The target was the flagellar protein FliS from Nostoc.

Target sequence: MNDFTQTFLLRQEAQANLDNLVSNLQTIQTLLQEGQSPTIENIIKESIYLIEKIMPNLAFDNALKLTYLVRFLVNCLLDLETISSDTDKINQTIQEITIWHDTVITIFQSN

Starting antibody Fv, numbered sequentially along each chain: VH: EVQLVESGGDLVKPGGSLKLSCAASRFTVRSVNMSWVRQTPDKRLEWVATINVISNSLYYPDSVKGRFTISRDNAKNTLYLQMSSLRSEDTAMYYCARVQSNAFWYWGQGTSVTVSS VL: DVVMTQTPLSLPVSLGDQASISCRSSQSVQDSDGNDNLHWYLQKPGQSPKVLMYKVSNRFSGVSDRFSGSGSGTDFTLKISRVEAEDLGVYFCSQLLQYPYTFGAGTKLELK

A model of the two together, with the target as the first chain:
Amino acid sequence: MNDFTQTFLLRQEAQANLDNLVSNLQTIQTLLQEGQSPTIENIIKESIYLIEKIMPNLAFDNALKLTYLVRFLVNCLLDLETISSDTDKINQTIQEITIWHDTVITIFQSN
Amino acid sequence: EVQLVESGGDLVKPGGSLKLSCAASRFTVRSVNMSWVRQTPDKRLEWVATINVISNSLYYPDSVKGRFTISRDNAKNTLYLQMSSLRSEDTAMYYCARVQSNAFWYWGQGTSVTVSS
Amino acid sequence: DVVMTQTPLSLPVSLGDQASISCRSSQSVQDSDGNDNLHWYLQKPGQSPKVLMYKVSNRFSGVSDRFSGSGSGTDFTLKISRVEAEDLGVYFCSQLLQYPYTFGAGTKLELK
Repeated sequence: MNDFTQTFLLRQEAQANLDNLVSNLQTIQTLLQEGQSPTIENIIKESIYLIEKIMPNLAFDNALKLTYLVRFLVNCLLDLETISSDTDKINQTIQEITIWHDTVITIFQSN
Repeated sequence: EVQLVESGGDLVKPGGSLKLSCAASRFTVRSVNMSWVRQTPDKRLEWVATINVISNSLYYPDSVKGRFTISRDNAKNTLYLQMSSLRSEDTAMYYCARVQSNAFWYWGQGTSVTVSS
Repeated sequence: DVVMTQTPLSLPVSLGDQASISCRSSQSVQDSDGNDNLHWYLQKPGQSPKVLMYKVSNRFSGVSDRFSGSGSGTDFTLKISRVEAEDLGVYFCSQLLQYPYTFGAGTKLELK
């Protein structure tokens, strides 16, 4: 395989991972409002996987922030049935995801 | 439920311009990757534009690069496709789509563009 | 460009038949982690396309378990265990691994 071609494809994949993580956070909110539990689980798991792919390429402080996001997502996954059955917990979880969504955008769009 | 509603399709002459709109509801267009996909009269699907969240990068296939511009207005929660130098081969049904997990998860109903003398 | 080739282009069936649709890519759609970025859409007559399967075998919300997807790398298959009237239409595969994003030409599932 040509080194230049492989490098280009890896950059595209890295960019897609970042974009997909941001999109996943909003999609978890959408699915929580729609009550689509199995799909929510899949997207949370995908988001954790994406973070693990992204973290090695980040500066320490930003990687540390994403470890807290992983902890938040793991807790959401473990508590998903309880969250999904309680409107107040759904709204609280949506609010927390909004904060994380903005945090992730700032990490990757910062100057 | 997620909804996408395209508008602005029309009959235009070759060399003309047209701006398509896609109004989104139940999600924020700023925070997801969005695309335009067209379906030509032979029923083939062709991707024509993507705007990414993080990079704010715009992508186009060679067939429309330099002639089409994707953009969004966050205040109106609306995606746009500005088309210029239109050709007969641009005749198609134009769909906006929300990208999730590297797939087009949500599609609008489409808006029809006809480029004819 | 990644060329997506679907076969057959037309698939006549009787209701209750099993149906199988092939999608082959000109190069691998597998990312560096081994995940295949191959997706399926159904366009029913008079409607816009709708996602059916994503990343090979994941059914979208509300899609019947009569649908299953398989394959890896360059060769992928969508199967319908028992065709119903609501399954009729055109099936498209796509890849969104790399630009330009590309689709197959479609397979029309229609009654004999």

All structures and changes in binding were computed, and none was checked by experiment.

## Step 1

Changing light glutamine 98 to serine left predicted binding about the same, and the starting design remained the parent. Gln98 had rested against target Leu9, while serine found no lasting partner, so that contact appeared dispensable.

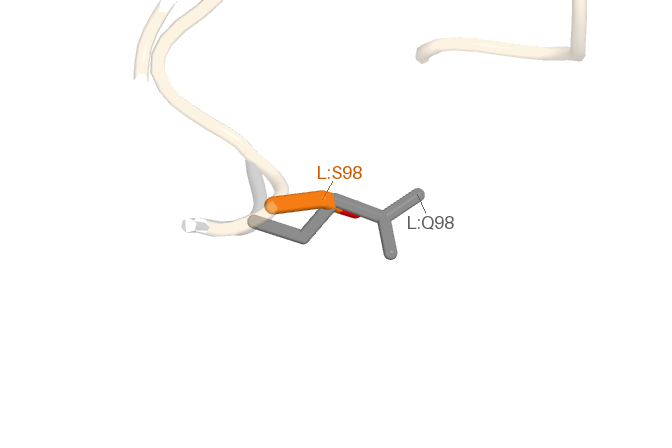
Light glutamine 98 to serine, old binder overlaid on the new pose, with old side chains gray, new ones orange and target residues blue, though none was near enough here. Dashes in these pictures mark polar contacts in a single prediction; the text counts only contacts that most of the models share.

## Step 2

Heavy isoleucine 54 to asparagine, serine 55 to leucine and arginine 98 to lysine, with light leucine 97 to phenylalanine, gave a predicted loss. The variant could not be placed reliably. Heavy Ile54 had lain against target Leu18, Asp19, Val22 and Phe108, a largely hydrophobic patch that may suit asparagine poorly, but no substitution was isolated.

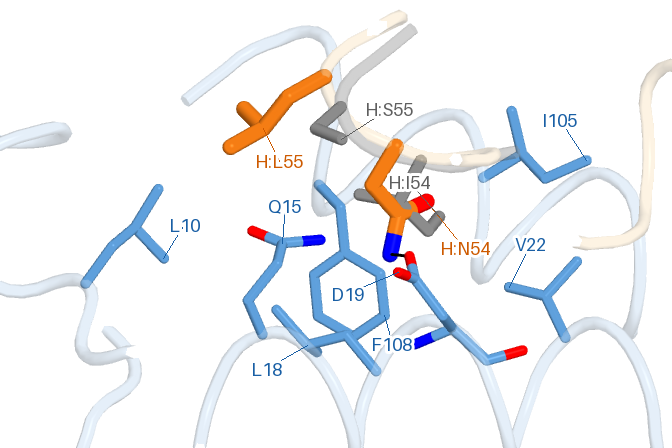
Heavy isoleucine 54 to asparagine and serine 55 to leucine, with target Leu18, Asp19, Val22 and Phe108.

## Step 3

With heavy valine 29 to isoleucine, valine 53 to serine, glutamine 100 to asparagine and tryptophan 105 to phenylalanine, the design was predicted to bind better and became the parent. Ser53 traded packing against target Val22 for hydrogen bonds to Asp19. The shorter heavy Asn100 kept bonds to target Asn24 and Thr27 and added Ser23. Heavy Phe105 still covered target Thr27 and Ile43 but left Thr39, and position 29 made no consistent contact either way.

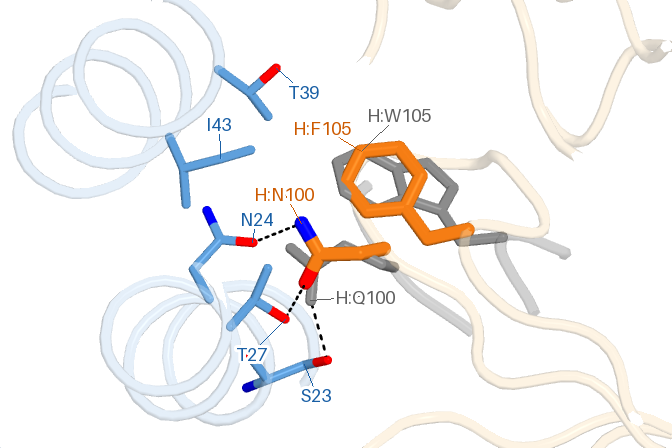
Heavy glutamine 100 to asparagine and tryptophan 105 to phenylalanine, with target Ser23, Asn24, Thr27, Thr39 and Ile43.

## Step 4

Reverting heavy serine 53 to valine came out behind in the prediction. Valine regained target Val22 but gave up the bonds to Asp19, as did neighboring heavy Asn52. A branched hydrophobic side chain seemed a poor fit beside this aspartate.

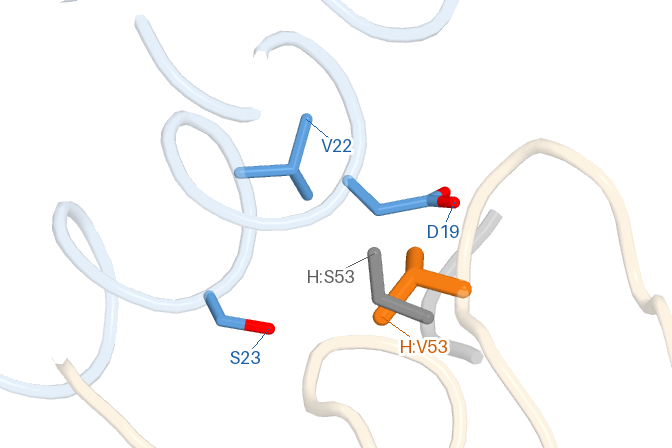
Heavy serine 53 to valine, with target Asp19, Val22 and Ser23.

## Step 5

Heavy valine 32 to isoleucine and asparagine 100 to glutamine made the design less likely to bind, by the model. Ile32 reached target Ser23 as well as Gln26, while heavy Gln100 touched Ser23 without hydrogen bonding to it. Bonds from heavy Asn33 and Asn52 also disappeared. The added bulk may have disturbed the polar network.

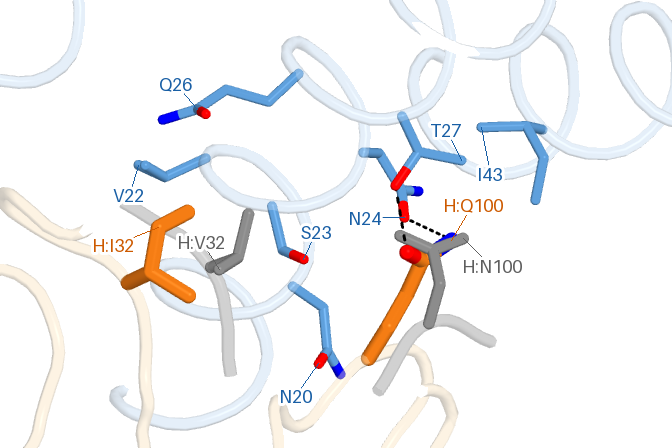
Heavy asparagine 100 to glutamine and valine 32 to isoleucine, with target Ser23, Asn24, Gln26 and Thr27.

## Step 6

Light phenylalanine 60 to isoleucine produced a large predicted loss. The ring had sat against target Thr39, and without it no dependable binding arrangement emerged. Since isoleucine is also hydrophobic, the ring's shape probably mattered.

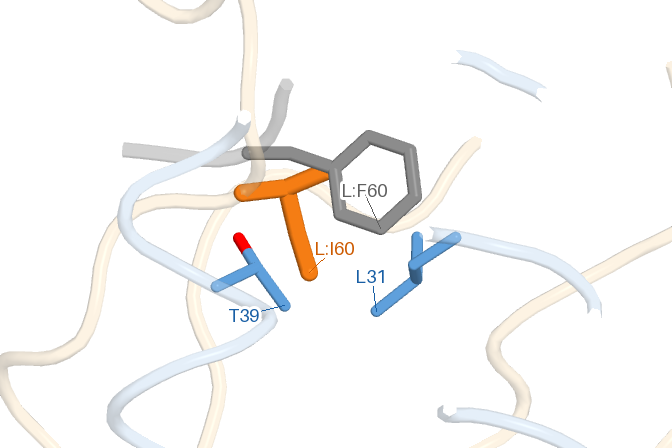
Light phenylalanine 60 to isoleucine, with target Leu31 and Thr39.

## Step 7

Heavy asparagine 33 to histidine and asparagine 52 to arginine brought a predicted gain and were carried forward. His33 kept the hydrogen bond to target Asn20 and added packing against Asp19 and Ser23. Heavy Arg52 formed a salt bridge with target Asp19 and bonded to Asn20 and the Ala16 backbone. A ring and a long, positive donor plausibly suited this polar, acidic patch, though their shares were not separated.

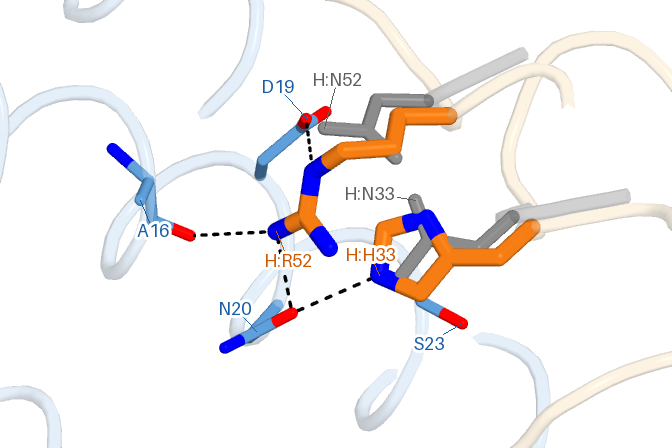
Heavy asparagine 33 to histidine and asparagine 52 to arginine, with target Ala16, Asp19, Asn20 and Ser23.

## Step 8

After heavy serine 101 to lysine and light phenylalanine 60 to tyrosine, the design was predicted to bind far worse. Lys101 replaced serine's hydrogen bond to target Glu46 with a salt bridge, but light Lys55 lost its own, suggesting competition. Light Tyr60 left target Leu31 and Thr39, and heavy Asn100 left Thr27.

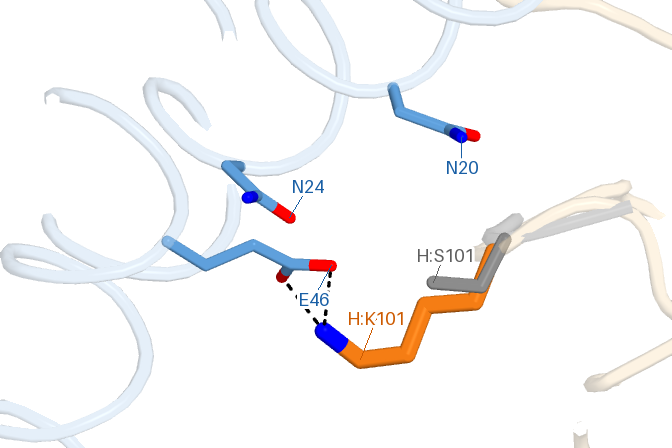
Heavy serine 101 to lysine, old binder overlaid on the new pose, with target Asn20, Asn24 and Glu46.

## Step 9

Heavy arginine 98 to histidine, asparagine 100 to threonine and serine 101 to phenylalanine, plus light aspartate 33 to phenylalanine, fell far behind in the prediction. The heavy substitutions removed hydrogen bonds to target Thr27 and Thr30, Ser23, and Glu46, respectively. Light Phe33 forfeited the bond to target Tyr49 and the salt bridge with Lys53. New packing apparently could not replace these polar contacts.

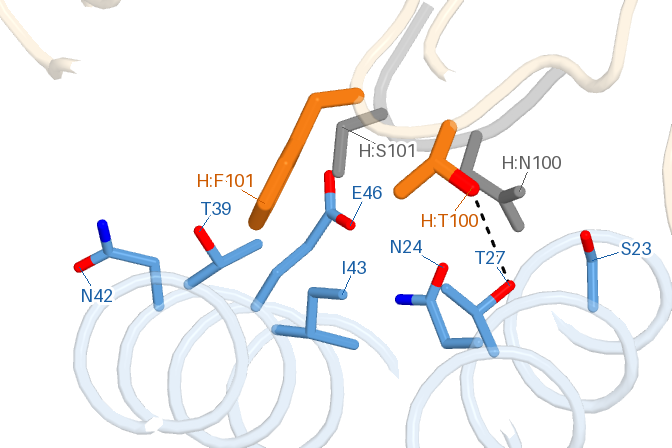
Heavy asparagine 100 to threonine and serine 101 to phenylalanine, with target Ser23, Thr27, Asn42, Ile43 and Glu46.

## Step 10

Combining heavy arginine 26 to glycine, serine 101 to threonine and phenylalanine 105 to serine with light tyrosine 54 to lysine gave a large predicted loss. Heavy Thr101 lost target Glu46, heavy Ser105 lost Thr27 and Ile43, and light Lys54 lost Thr39 and Asn42. Heavy position 26 stayed marginal. The binder shifted, obscuring which change mattered most.

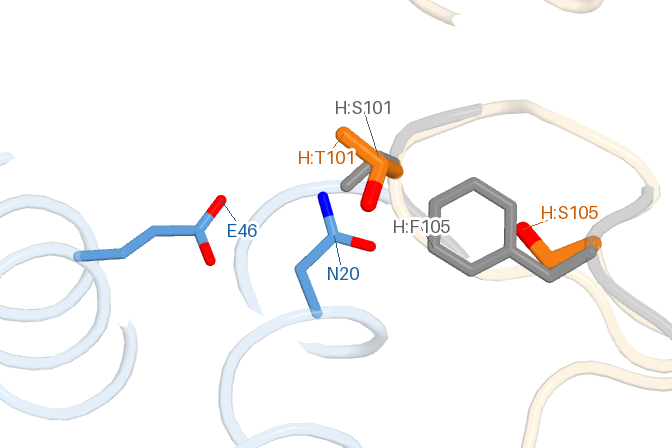
Heavy serine 101 to threonine and phenylalanine 105 to serine, old binder overlaid on the new pose, with target Asn20 and Glu46.

## Step 11

Heavy arginine 26 to serine made no clear difference in the prediction, and the parent stayed. Both residues only grazed target Gln33, so the charge seemed to contribute little.

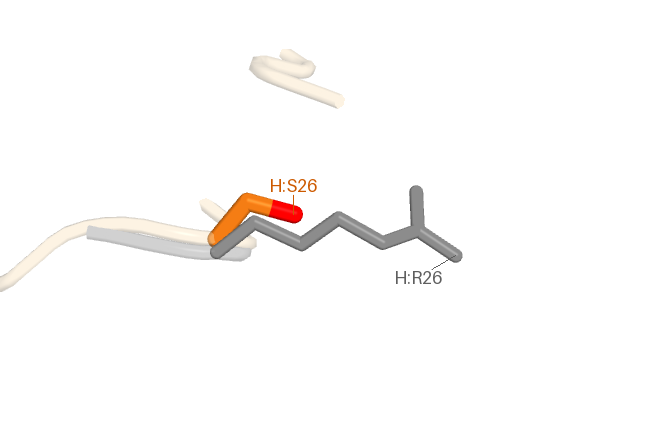
Heavy arginine 26 to serine, with no target residue near enough to draw.

## Step 12

With light tyrosine 54 to aspartate, predicted binding stayed roughly level, and the parent was kept. Tyrosine had leaned on target Thr39 and bonded to Asn42, whereas aspartate scarcely reached either. Heavy Phe105 moved from target Ile43 to Thr39, perhaps compensating.

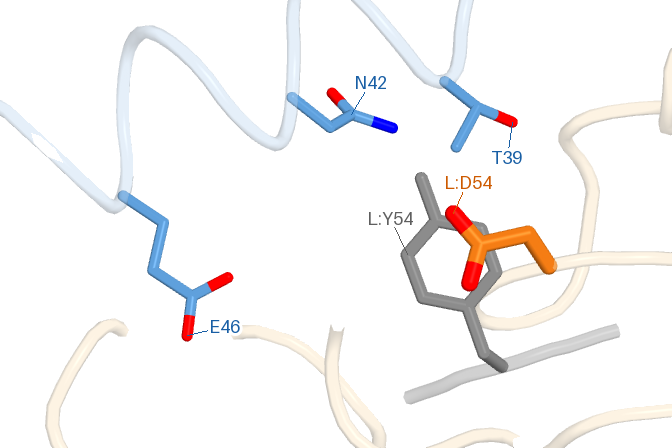
Light tyrosine 54 to aspartate, with target Thr39, Asn42 and Glu46.

## Step 13

Heavy arginine 98 to lysine was predicted to bind worse. Arginine had hydrogen bonded to target Thr27 and Thr30, but lysine held only Thr27, and light Phe60 slipped off target Leu31. With charge conserved, the broad guanidinium group was probably what counted.

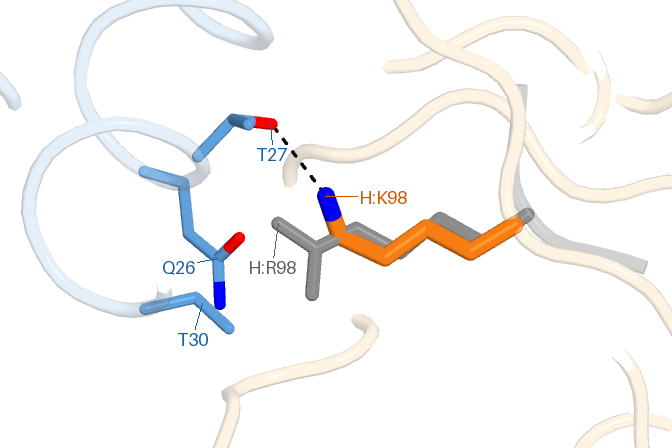
Heavy arginine 98 to lysine, with target Gln26, Thr27 and Thr30.

## Step 14

Heavy serine 53 to alanine and asparagine 100 to glutamine left the design much less likely to bind, by the model. Ala53 touched target Asp19 without bonding, heavy Gln100 bonded to target Asn24 instead of Ser23, and heavy His33 lost target Asp19 and Asn20. Glutamine had also featured in step 5, casting suspicion on it without isolating it.

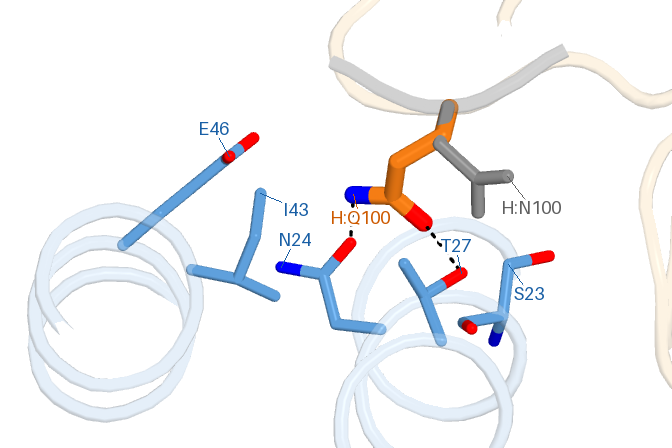
Heavy asparagine 100 to glutamine, with target Ser23, Asn24 and Thr27.

## Step 15

Heavy serine 53 to glycine came out ahead in the prediction and became the parent. Glycine gave up serine's bonds to target Asp19, while heavy Ser31 exchanged a backbone bond to target Ser23 for a bond to Gln26. These contacts did not explain the gain; extra room or backbone freedom might.

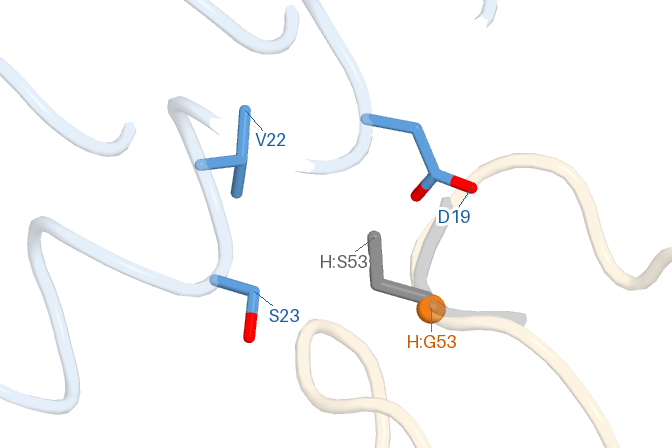
Heavy serine 53 to glycine, with target Asp19, Val22 and Ser23.

## Step 16

Heavy leucine 58 to isoleucine and valine 99 to glutamate were predicted to bind better, and both were kept. Position 58 stayed away from the target, and position 99 only brushed target Ser23. Heavy Val2 gained contact with target Thr30, but heavy Arg52 lost its salt bridge, leaving no evident explanation.

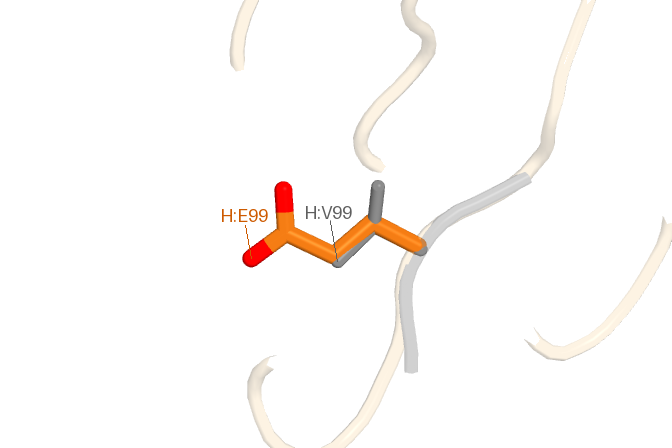
Heavy valine 99 to glutamate, with no target residue near enough to draw.

## Step 17

Heavy serine 55 to tyrosine and serine 101 to glycine caused a large predicted loss. Tyr55 lay against target Gln15 and Asp19, abandoning serine's bonds to Asp19 and its contact with Phe108. Heavy Ile54 came off target Asp19 and Val22, possibly crowded by the ring. Heavy Gly101 could not bond to target Glu46, although heavy Asn102 now did.

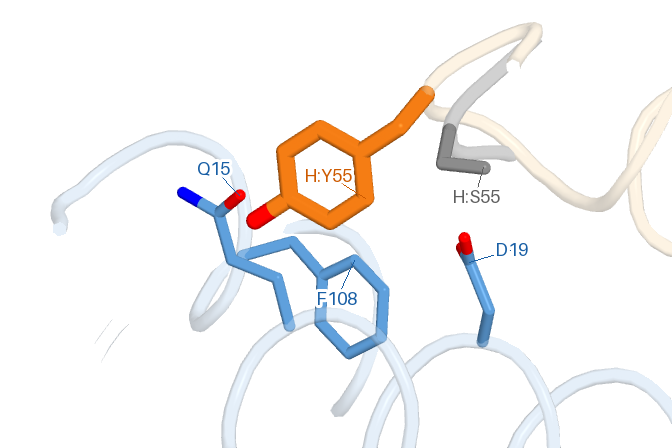
Heavy serine 55 to tyrosine, with target Gln15, Asp19 and Phe108.

## Step 18

Heavy serine 101 to alanine, with light asparagine 58 to tryptophan, phenylalanine 60 to leucine and serine 61 to aspartate, came out behind in the prediction. Heavy Ala101 and light Trp58 traded hydrogen bonds to target Glu46 and Asn42 for packing. Light Leu60 lost target Leu31 and hardly reached Thr39. Light Asp61 bonded to target Ser37 instead of Thr39, apparently too little to compensate.

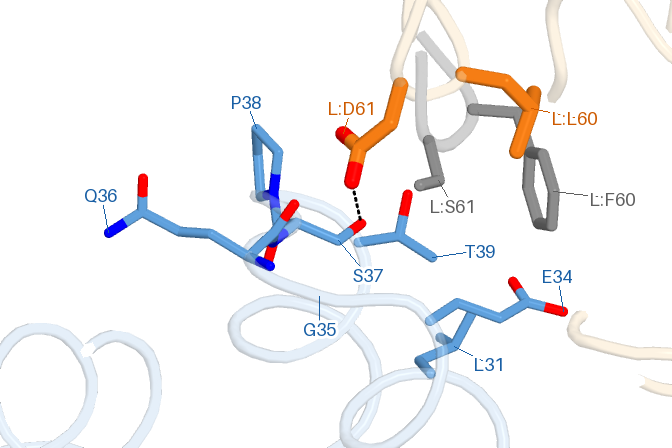
Light serine 61 to aspartate and phenylalanine 60 to leucine, with target Leu31, Ser37 and Thr39.

## What the predictions favored

The step 16 design was the best overall, predicted to bind far better than the start, with a confidently modelled interface. It carried heavy Ile29, His33, Arg52, Gly53, Ile58, Glu99, Asn100 and Phe105, and an unchanged light chain.

Final sequence: VH: EVQLVESGGDLVKPGGSLKLSCAASRFTIRSVHMSWVRQTPDKRLEWVATIRGISNSIYYPDSVKGRFTISRDNAKNTLYLQMSSLRSEDTAMYYCARENSNAFFYWGQGTSVTVSS VL: DVVMTQTPLSLPVSLGDQASISCRSSQSVQDSDGNDNLHWYLQKPGQSPKVLMYKVSNRFSGVSDRFSGSGSGTDFTLKISRVEAEDLGVYFCSQLLQYPYTFGAGTKLELK

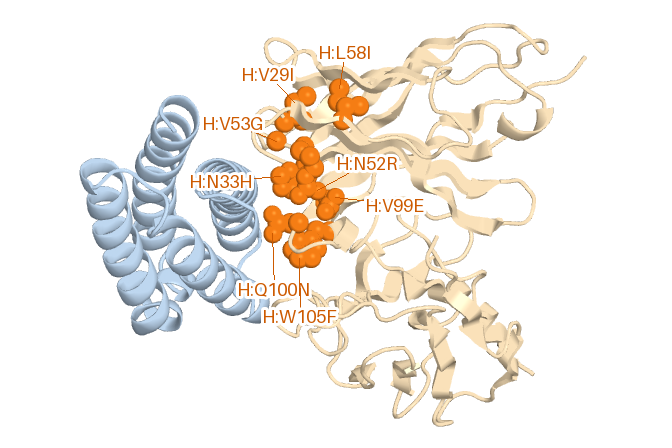
The final complex, target pale blue and binder pale orange, with side chains that differ from the start as orange spheres.

The predictions favored hydrogen bonding along the target's polar helical face: heavy His33, Arg52 and Ser55 at target Asp19 and Asn20, a short amide at heavy 100 for target Ser23, Asn24 and Thr27, and arginine at heavy 98 for target Thr27 and Thr30. Target Glu46 paired with heavy Ser101 and light Lys55, and target Lys53 with light Asp33. Hydrophobic contact came from heavy Ile54 at target Val22 and Phe108, heavy Phe105 at target Ile43, and light Phe60 at target Leu31 and Thr39.

Single substitutions supported glycine over serine over valine at heavy 53, arginine over lysine at heavy 98, and phenylalanine over isoleucine at light 60. Heavy 26 and light 54 and 98 tolerated the replacements tested alone. The predictions discouraged replacing heavy Ser101, lengthening heavy Asn100, enlarging heavy Ser55 and exchanging polar bonds for bulk, although that evidence came from combined substitutions.